# Fitting a minibinder to a sugar phosphate isomerase/epimerase

A tryptophan in a loop of the target, a sugar phosphate isomerase/epimerase from Eubacteriales, is the landmark of this site. Two helices of a 75-residue minibinder gather around its ring. Every structure and binding verdict here comes from computation, not experiment.

Target sequence: MKIGYTAWSWLQDEYNNWEPVSHLPKRDFEQSLRDLKDCGYKYMENFNIVSEIYQNAGEEFENVMKKYNMEFVCIYHYLTDDFKKDMAIADRCVRFAREHGFTLMNLEPPRKKPGQIVSNEELQLVCDRADAIARLCGENGIQLNLHPHWGTYIEVEAQIDFFLSRMKEDIGLCLDTAHTVLCGMEPMYLFDKYLRMKKVRYVHLKDINGDPDSYPEYPPRRFRALGQGIIDFPGVLSVLKRYGYDGYLTVELDFNRINNYESARTSRKYIRDVLGM

Starting binder: GDDDLSDADLLRLARKLQRFVRFMGYMSDDEFDDETVKRAVRILRGDPAFGRKVFDIFKEEGAEYAWWLLQKELL

Predicted structure:
Amino acid sequence: MKIGYTAWSWLQDEYNNWEPVSHLPKRDFEQSLRDLKDCGYKYMENFNIVSEIYQNAGEEFENVMKKYNMEFVCIYHYLTDDFKKDMAIADRCVRFAREHGFTLMNLEPPRKKPGQIVSNEELQLVCDRADAIARLCGENGIQLNLHPHWGTYIEVEAQIDFFLSRMKEDIGLCLDTAHTVLCGMEPMYLFDKYLRMKKVRYVHLKDINGDPDSYPEYPPRRFRALGQGIIDFPGVLSVLKRYGYDGYLTVELDFNRINNYESARTSRKYIRDVLGM
Amino acid sequence: GDDDLSDADLLRLARKLQRFVRFMGYMSDDEFDDETVKRAVRILRGDPAFGRKVFDIFKEEGAEYAWWLLQKELL
Repeated sequence: MKIGYTAWSWLQDEYNNWEPVSHLPKRDFEQSLRDLKDCGYKYMENFNIVSEIYQNAGEEFENVMKKYNMEFVCIYHYLTDDFKKDMAIADRCVRFAREHGFTLMNLEPPRKKPGQIVSNEELQLVCDRADAIARLCGENGIQLNLHPHWGTYIEVEAQIDFFLSRMKEDIGLCLDTAHTVLCGMEPMYLFDKYLRMKKVRYVHLKDINGDPDSYPEYPPRRFRALGQGIIDFPGVLSVLKRYGYDGYLTVELDFNRINNYESARTSRKYIRDVLGM
Repeated sequence: GDDDLSDADLLRLARKLQRFVRFMGYMSDDEFDDETVKRAVRILRGDPAFGRKVFDIFKEEGAEYAWWLLQKELL
């Protein structure tokens, strides 16, 4: 299994500043490579925006990745209410993947509006849209994986089962340990089920605090670096090994307690010291 | 009381959240237009305690959590 990090939070930091700042996205991207290399990561996932930042950049993307001995392995995309735009971005991401030799894409389902109850008709629309992207990916040698995700149309086991039952094109799952818990499911059960079905083809590792009431208005604020929460990662790793999972284990964190670097370092240290990897 | 945000701060907060939402792709430029910004300012001004809360969350936790709070009233 290969240890990676999804580094989108380095690209997001400028939007969290109250004072106006000038940031160069390429400088922020290069900083993420330096930080991750220093922490001991070799593999990177990042958001679809990277395909725009380095669009038509010649060898620049390859050169910066090589400078830090880092491999870009997966691009993260998402569905919105504007499917024409979503397809255009998916096409750009697929061309970027072909140009730079990676073969994985993760897809986030559409975000719910506050209070929305997702109907079967809305789930079928997600299936139809995911099929279009999965067809594009498959025609270009790219494995698409759906990411069940808190606050989206696909959060829980019944919705995942509905989705998989309706898909016409090949698609896998990116399972996230912390989103699983946040949505009320047990990670070892959920991973065991979909690994047995040979559908878990990508993994996000994220921890979560043990107090479901700590952030009642925004539950994702409970997310933690590995080892700072309640998830039994040795148990999850045992299930992954049972089914011969040899893909990526990609660390993620949405809300840093200190900064991006310290979160990445904390999680890499946990993987080395506790998981023996 | 003296905690109330100025009209300039409310507009700045709405514009910061607009830029974040557009960057993340949660809403298109046409969806989070100038009229949406004006409506966001009206919401934040019309309930000063809520406006203060959204601002404090932006400063302490970041744009995504602040947006999650605002969108409940805006959308």

That tryptophan is the target's Trp18, met by binder helices 1 and 3. Helix 1 continues past the target's Tyr15 to Phe47, the following binder loop passes the target's Asp81 and Arg111, and helix 4 faces its Pro114 and Tyr218. Each variant is compared with the template, the best design so far.

## Helix 4 and the target's Asn16 and Pro114

Say we engineer A63K+Y65H into helix 4. Is the prediction a gain, a loss or no real change in binding? A large loss. In the template, the backbone of binder Ala63 hydrogen-bonds to the target's Asn16, and binder Tyr65 rests against the target's Tyr218. The variant cannot be placed reliably, so its contacts are unknown and neither edit can be blamed alone.

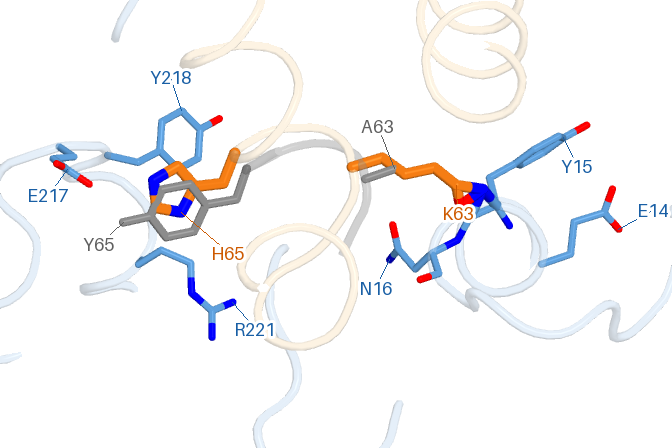
A63K+Y65H near the target's Asn16 and Tyr218, with old side chains in gray, new ones in orange and target residues in blue. Only one of the repeated predictions is pictured each time, with dashes for its possible hydrogen bonds; only those that persist from model to model count as bonds in the text.

Does K72M, farther along helix 4, cost us anything? No, predicted binding holds. Both lysine and methionine lie against the target's Pro114, suggesting that this contact needs a flexible carbon chain more than a charge. The template keeps lysine.

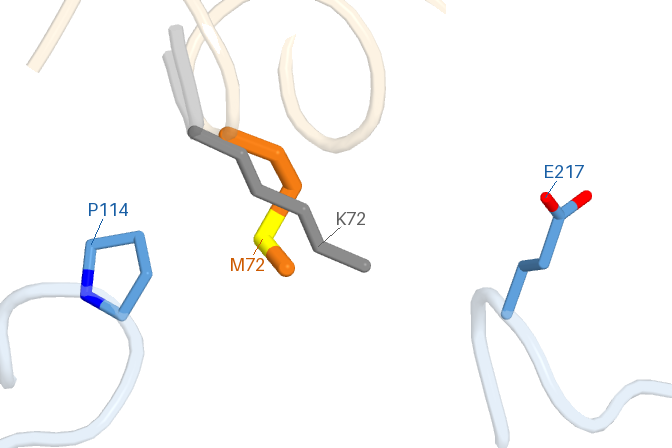
K72M with the target's Pro114 and Glu217.

Is A63Y, at the start of helix 4, a neutral change? No, it is predicted to be detrimental. Tyrosine keeps alanine's backbone hydrogen bond and adds contact with the target's Tyr15 and Asn16. However, binder Lys16 loses its bond to the backbone of target Trp18, and binder Phe23 leaves target Leu11. Bulk here may displace helix 1, which would also fit the earlier result with lysine.

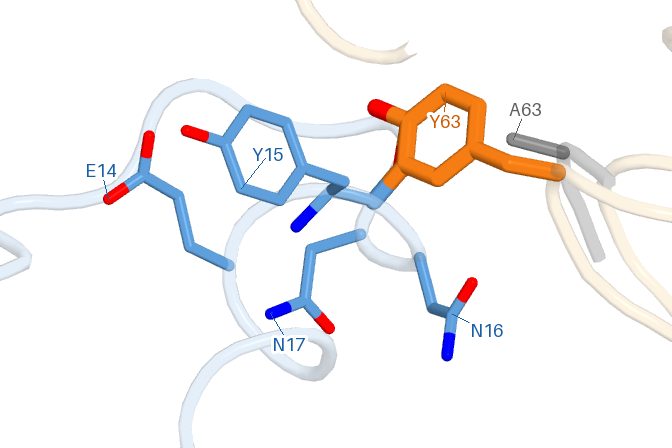
A63Y with the target's Tyr15, Asn16 and Asn17.

## Helix 1, from the target's Phe47 to Trp18

Is binding lost with M24Q, at the end of helix 1? No, the model preserves it. Glutamine gives up methionine's contacts with the target's Gln12 and Phe47 but retains the backbone hydrogen bond to target Tyr78. Those side-chain contacts apparently contribute little. Methionine stays.

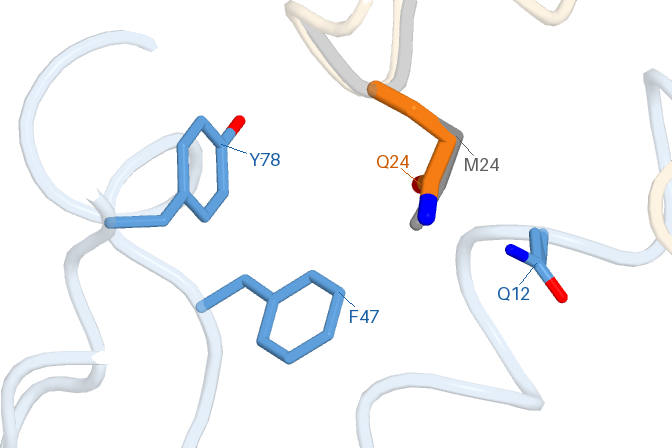
M24Q with the target's Gln12, Phe47 and Tyr78.

Suppose we put R12K into helix 1. Should we expect a gain, a loss or no real change? No real change in predicted binding. Like arginine, lysine lies along the target's Trp18 and hydrogen-bonds to its backbone. The salt bridge to target Glu19 disappears and seems dispensable, though a new bond from binder Lys72 to the backbone of target Glu217 may compensate. The template is unchanged.

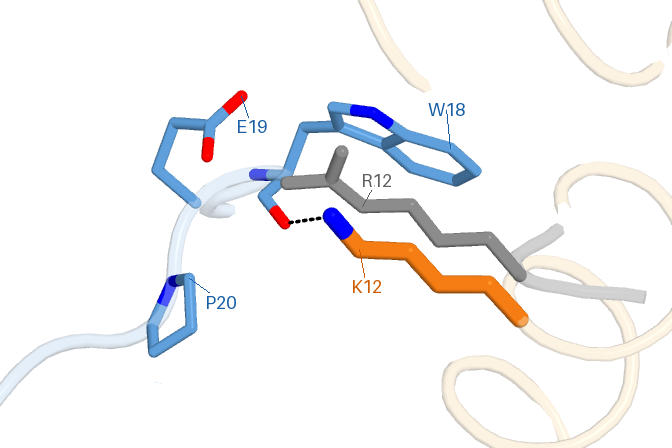
R12K with the target's Trp18, Glu19 and Pro20.

## The binder loop and its neighbors

Does Y26W, in the loop after helix 1, cost any binding? No, the prediction is a gain. Tyrosine both touches and hydrogen-bonds to the target's Arg111, whereas tryptophan only touches it. The broader ring may be a better surface for arginine's flat, charged end. Binder Ser28 also gains a hydrogen bond to target Asp81, which could share the credit. Y26W enters the template.

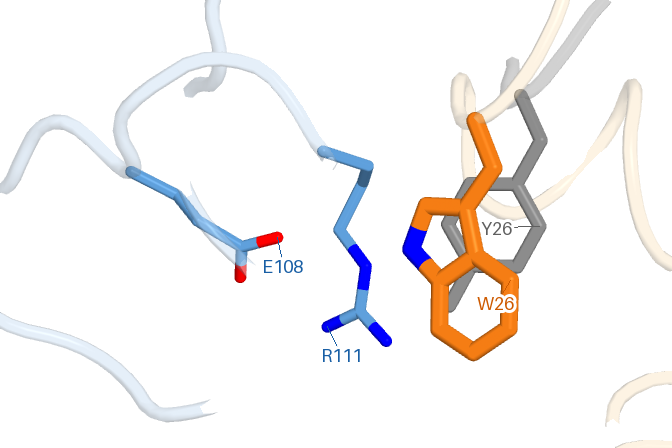
Y26W with the target's Glu108 and Arg111.

Is E31D+F55A, spanning the loop and helix 3, neutral for binding? No, the model finds it detrimental. Binder Glu31 touches the target's Asp81 despite their like charges, and binder Phe55 touches target Trp18. Neither shorter replacement keeps a steady contact, and the bond from binder Ser28 to target Asp81 goes too. Removing a ring beside the tryptophan is a plausible cause, but the edits cannot be separated.

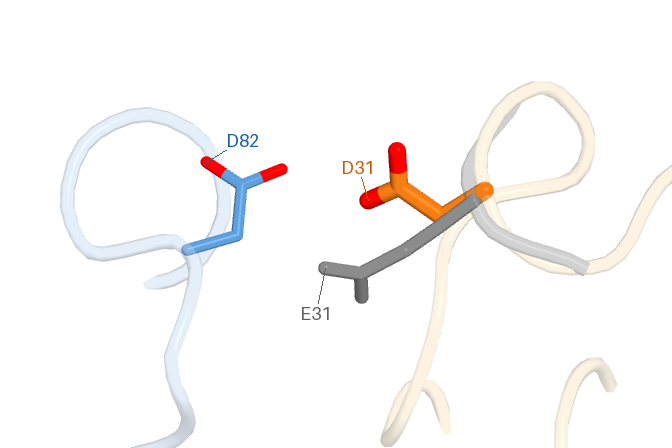
E31D near the target's Asp82, with the old binder superimposed on the new pose.

Is binding lost with the loop edit S28E? Yes, predicted binding declines. Serine's hydrogen bond to the target's Asp81 gives way to a salt bridge with target Lys85, but glutamate also brings negative charge close to target Asp82. Meanwhile, binder Gln71 and Leu75 leave target Pro114. A small, uncharged hydrogen-bonding group seems better suited to this acidic stretch.

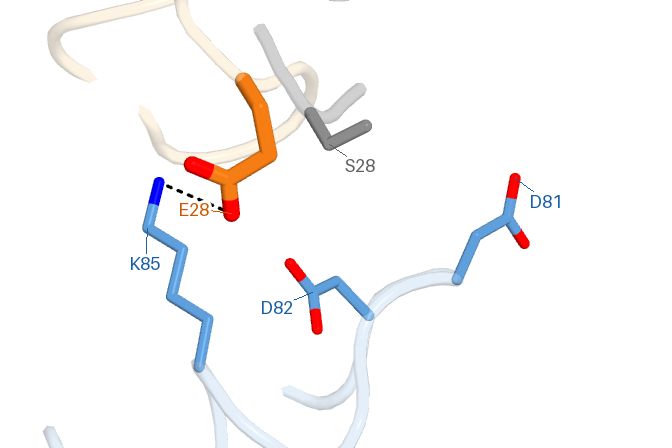
S28E with the target's Asp81, Asp82 and Lys85.

## The target's Pro114 and Tyr15

Say we introduce Q71M in helix 4. Does modelled binding rise, fall or stay level? It stays about level. Methionine takes over glutamine's contact with the target's Pro114. As at binder position 72, a more hydrophobic chain brings no evident benefit, so glutamine remains.

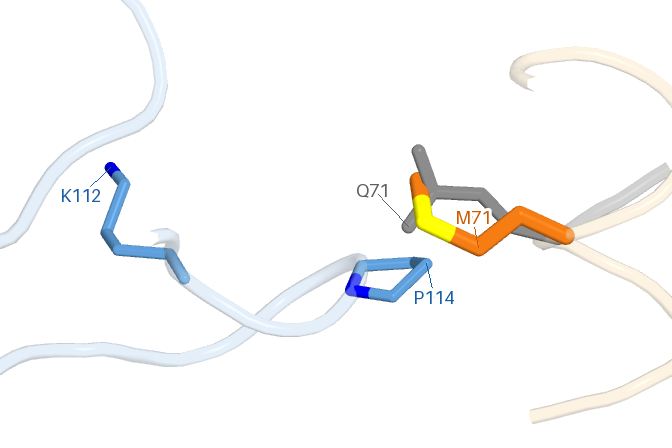
Q71M with the target's Lys112 and Pro114.

Do we pay anything for F20L in helix 1? No, binding is predicted to improve. Leucine meets the target's Tyr15 just as phenylalanine does. Around it, binder Lys16 gains contact with that tyrosine and a hydrogen bond to the backbone of target Glu14, while binder Tyr65 reaches target Tyr215. The smaller side chain may let the helix settle more snugly. F20L joins Y26W in the template.

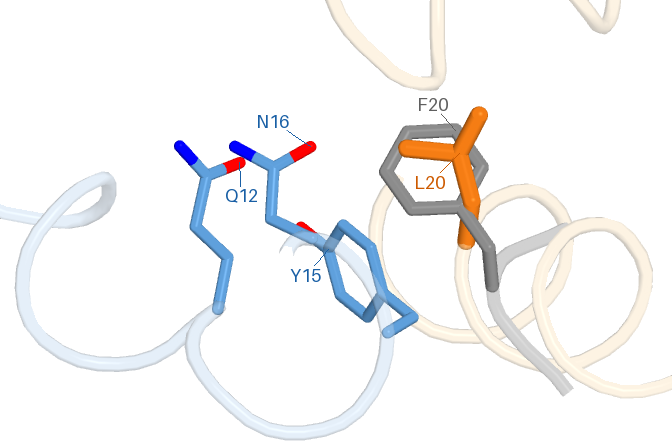
F20L with the target's Gln12, Tyr15 and Asn16.

Is F23R, one turn along helix 1, a neutral change? No, it is predicted to be strongly detrimental. Phenylalanine nestles among the target's Leu11, Gln12, Tyr15 and Phe47. Of these, arginine keeps only Tyr15, although it adds contact with target Ile49, a salt bridge to Glu52 and a backbone hydrogen bond to Tyr78. The new interactions apparently cannot repay the loss of a ring from this largely hydrophobic patch.

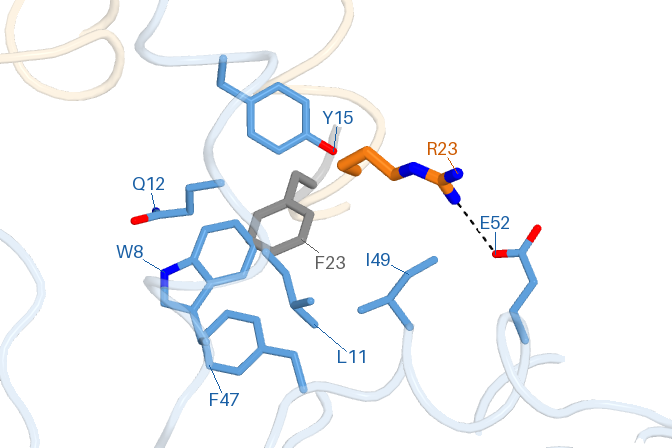
F23R with the target's Leu11, Gln12, Tyr15, Phe47, Ile49 and Glu52.

## Around the target's Trp18 and Arg221

Is binding lost with K16E, in helix 1? Yes, the predicted decline is large. Binder Lys16 lies against the target's Tyr15 and Trp18 and hydrogen-bonds to the backbone at target Glu14 and Asn17. Glutamate only grazes the tryptophan. It cannot donate hydrogen bonds to backbone carbonyls, and its charge probably sits badly in this acidic neighborhood.

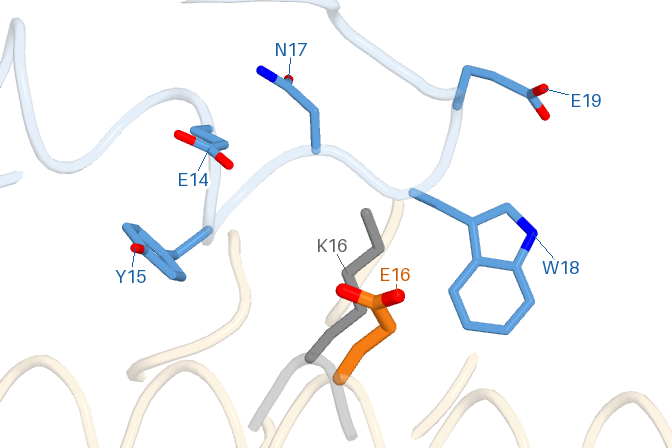
K16E with the target's Glu14, Tyr15, Asn17, Trp18 and Glu19.

Say we build R12Y into the same helix. Is a gain, a loss or no real change predicted? A large loss. Arginine touches the target's Trp18 and Pro20, bonds to the tryptophan's backbone and pairs with target Glu19. Tyrosine holds no steady contact. The binder shifts, and its Asp9 and Leu13 also leave the tryptophan. Since lysine is tolerated here, the position seems to need a long, flexible, positive side chain.

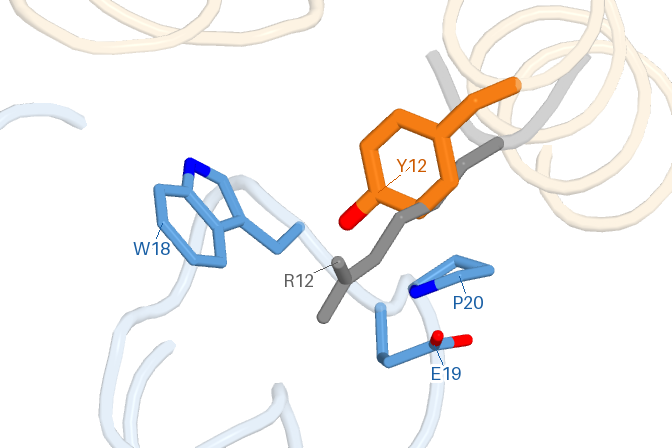
R12Y with the target's Trp18, Glu19 and Pro20.

Does R19K+E64D, in helices 1 and 4, cost us anything? No, it gains binding in the model. Binder Lys19 preserves arginine's contact with the target's Tyr15 and salt bridge to Glu14. Binder Asp64 keeps glutamate's hydrogen bond to target Tyr218 and loses contact with Phe255, but it trades an approach to the negative target Asp254 for a salt bridge with Arg221. That better charge pairing may explain the gain, though neither edit is tested alone. Both enter the template.

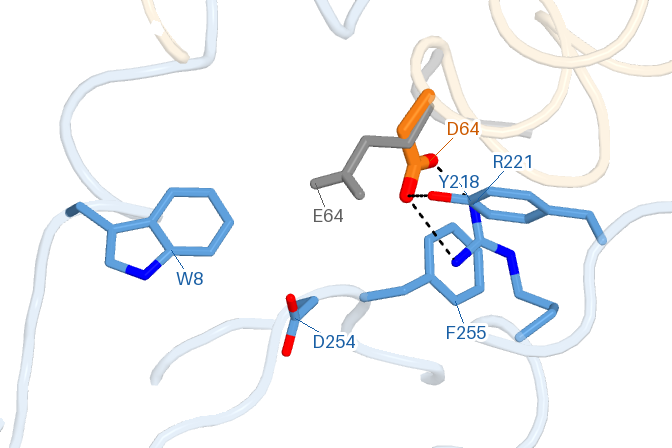
E64D with the target's Tyr218, Arg221, Asp254 and Phe255.

Is K16M, in helix 1, neutral as far as binding goes? No, it is predicted to be detrimental. Methionine still lies against the target's Trp18, but loses lysine's contact with Tyr15 and its hydrogen bonds to the target backbone. Together with the glutamate variant, this suggests that lysine's charged tip matters as well as its carbon chain.

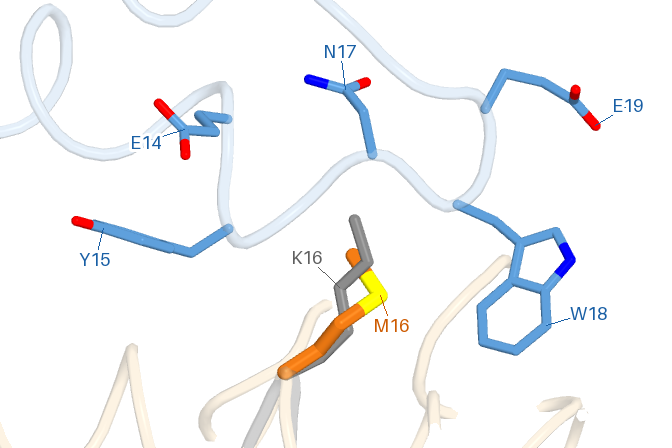
K16M with the target's Glu14, Tyr15, Asn17 and Trp18.

Is binding lost with R12Y+E61L, in helices 1 and 3? Yes, predicted binding falls sharply. In the template, binder Arg12 holds the target's Trp18, and binder Glu61 forms salt bridges with target Arg221 and Arg257, which leucine cannot make. No trustworthy pose emerges. R12Y alone is already very damaging in the model, so the effect of E61L remains unknown.

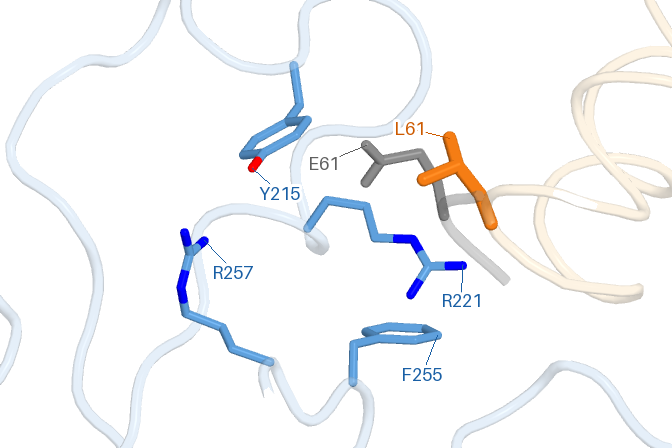
E61L with the target's Tyr215, Arg221, Phe255 and Arg257.

## What the target wants

The best design carries R19K+F20L+Y26W+E64D. It is predicted to bind far better than the starting binder, and its interface is modelled with confidence.

Final binder: GDDDLSDADLLRLARKLQKLVRFMGWMSDDEFDDETVKRAVRILRGDPAFGRKVFDIFKEEGADYAWWLLQKELL

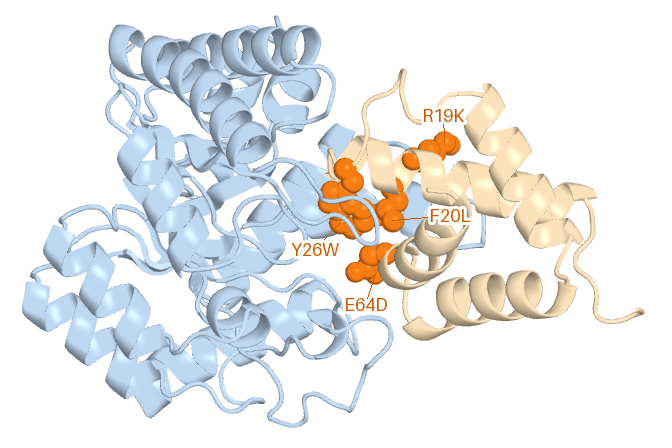
The final complex, with the target in pale blue, the binder in pale orange and side chains that differ from the start as orange spheres.

The predictions favor a binder that grips the target's Trp18 and the backbone around it with long, positive side chains: arginine or lysine at binder position 12, and lysine at 16. Along the target's Tyr15 and Phe47, they favor leucine at binder position 20 and phenylalanine at 23. In the binder loop, they prefer tryptophan at 26 against target Arg111 and serine at 28 beside target Asp81.

With less certainty, because the evidence comes from paired edits, they support binder Lys19 by target Glu14, binder Asp64 by target Arg221, and keeping binder Phe55 against the tryptophan. Binder positions 24, 71 and 72 tolerate the flexible replacements tried.

The predictions argue against tyrosine at binder position 12, removing the positive charge at 16, arginine at 23, glutamate at 28 and bulk at 63. On this surface, a new salt bridge is not expected to help if it comes at the expense of a well-seated contact.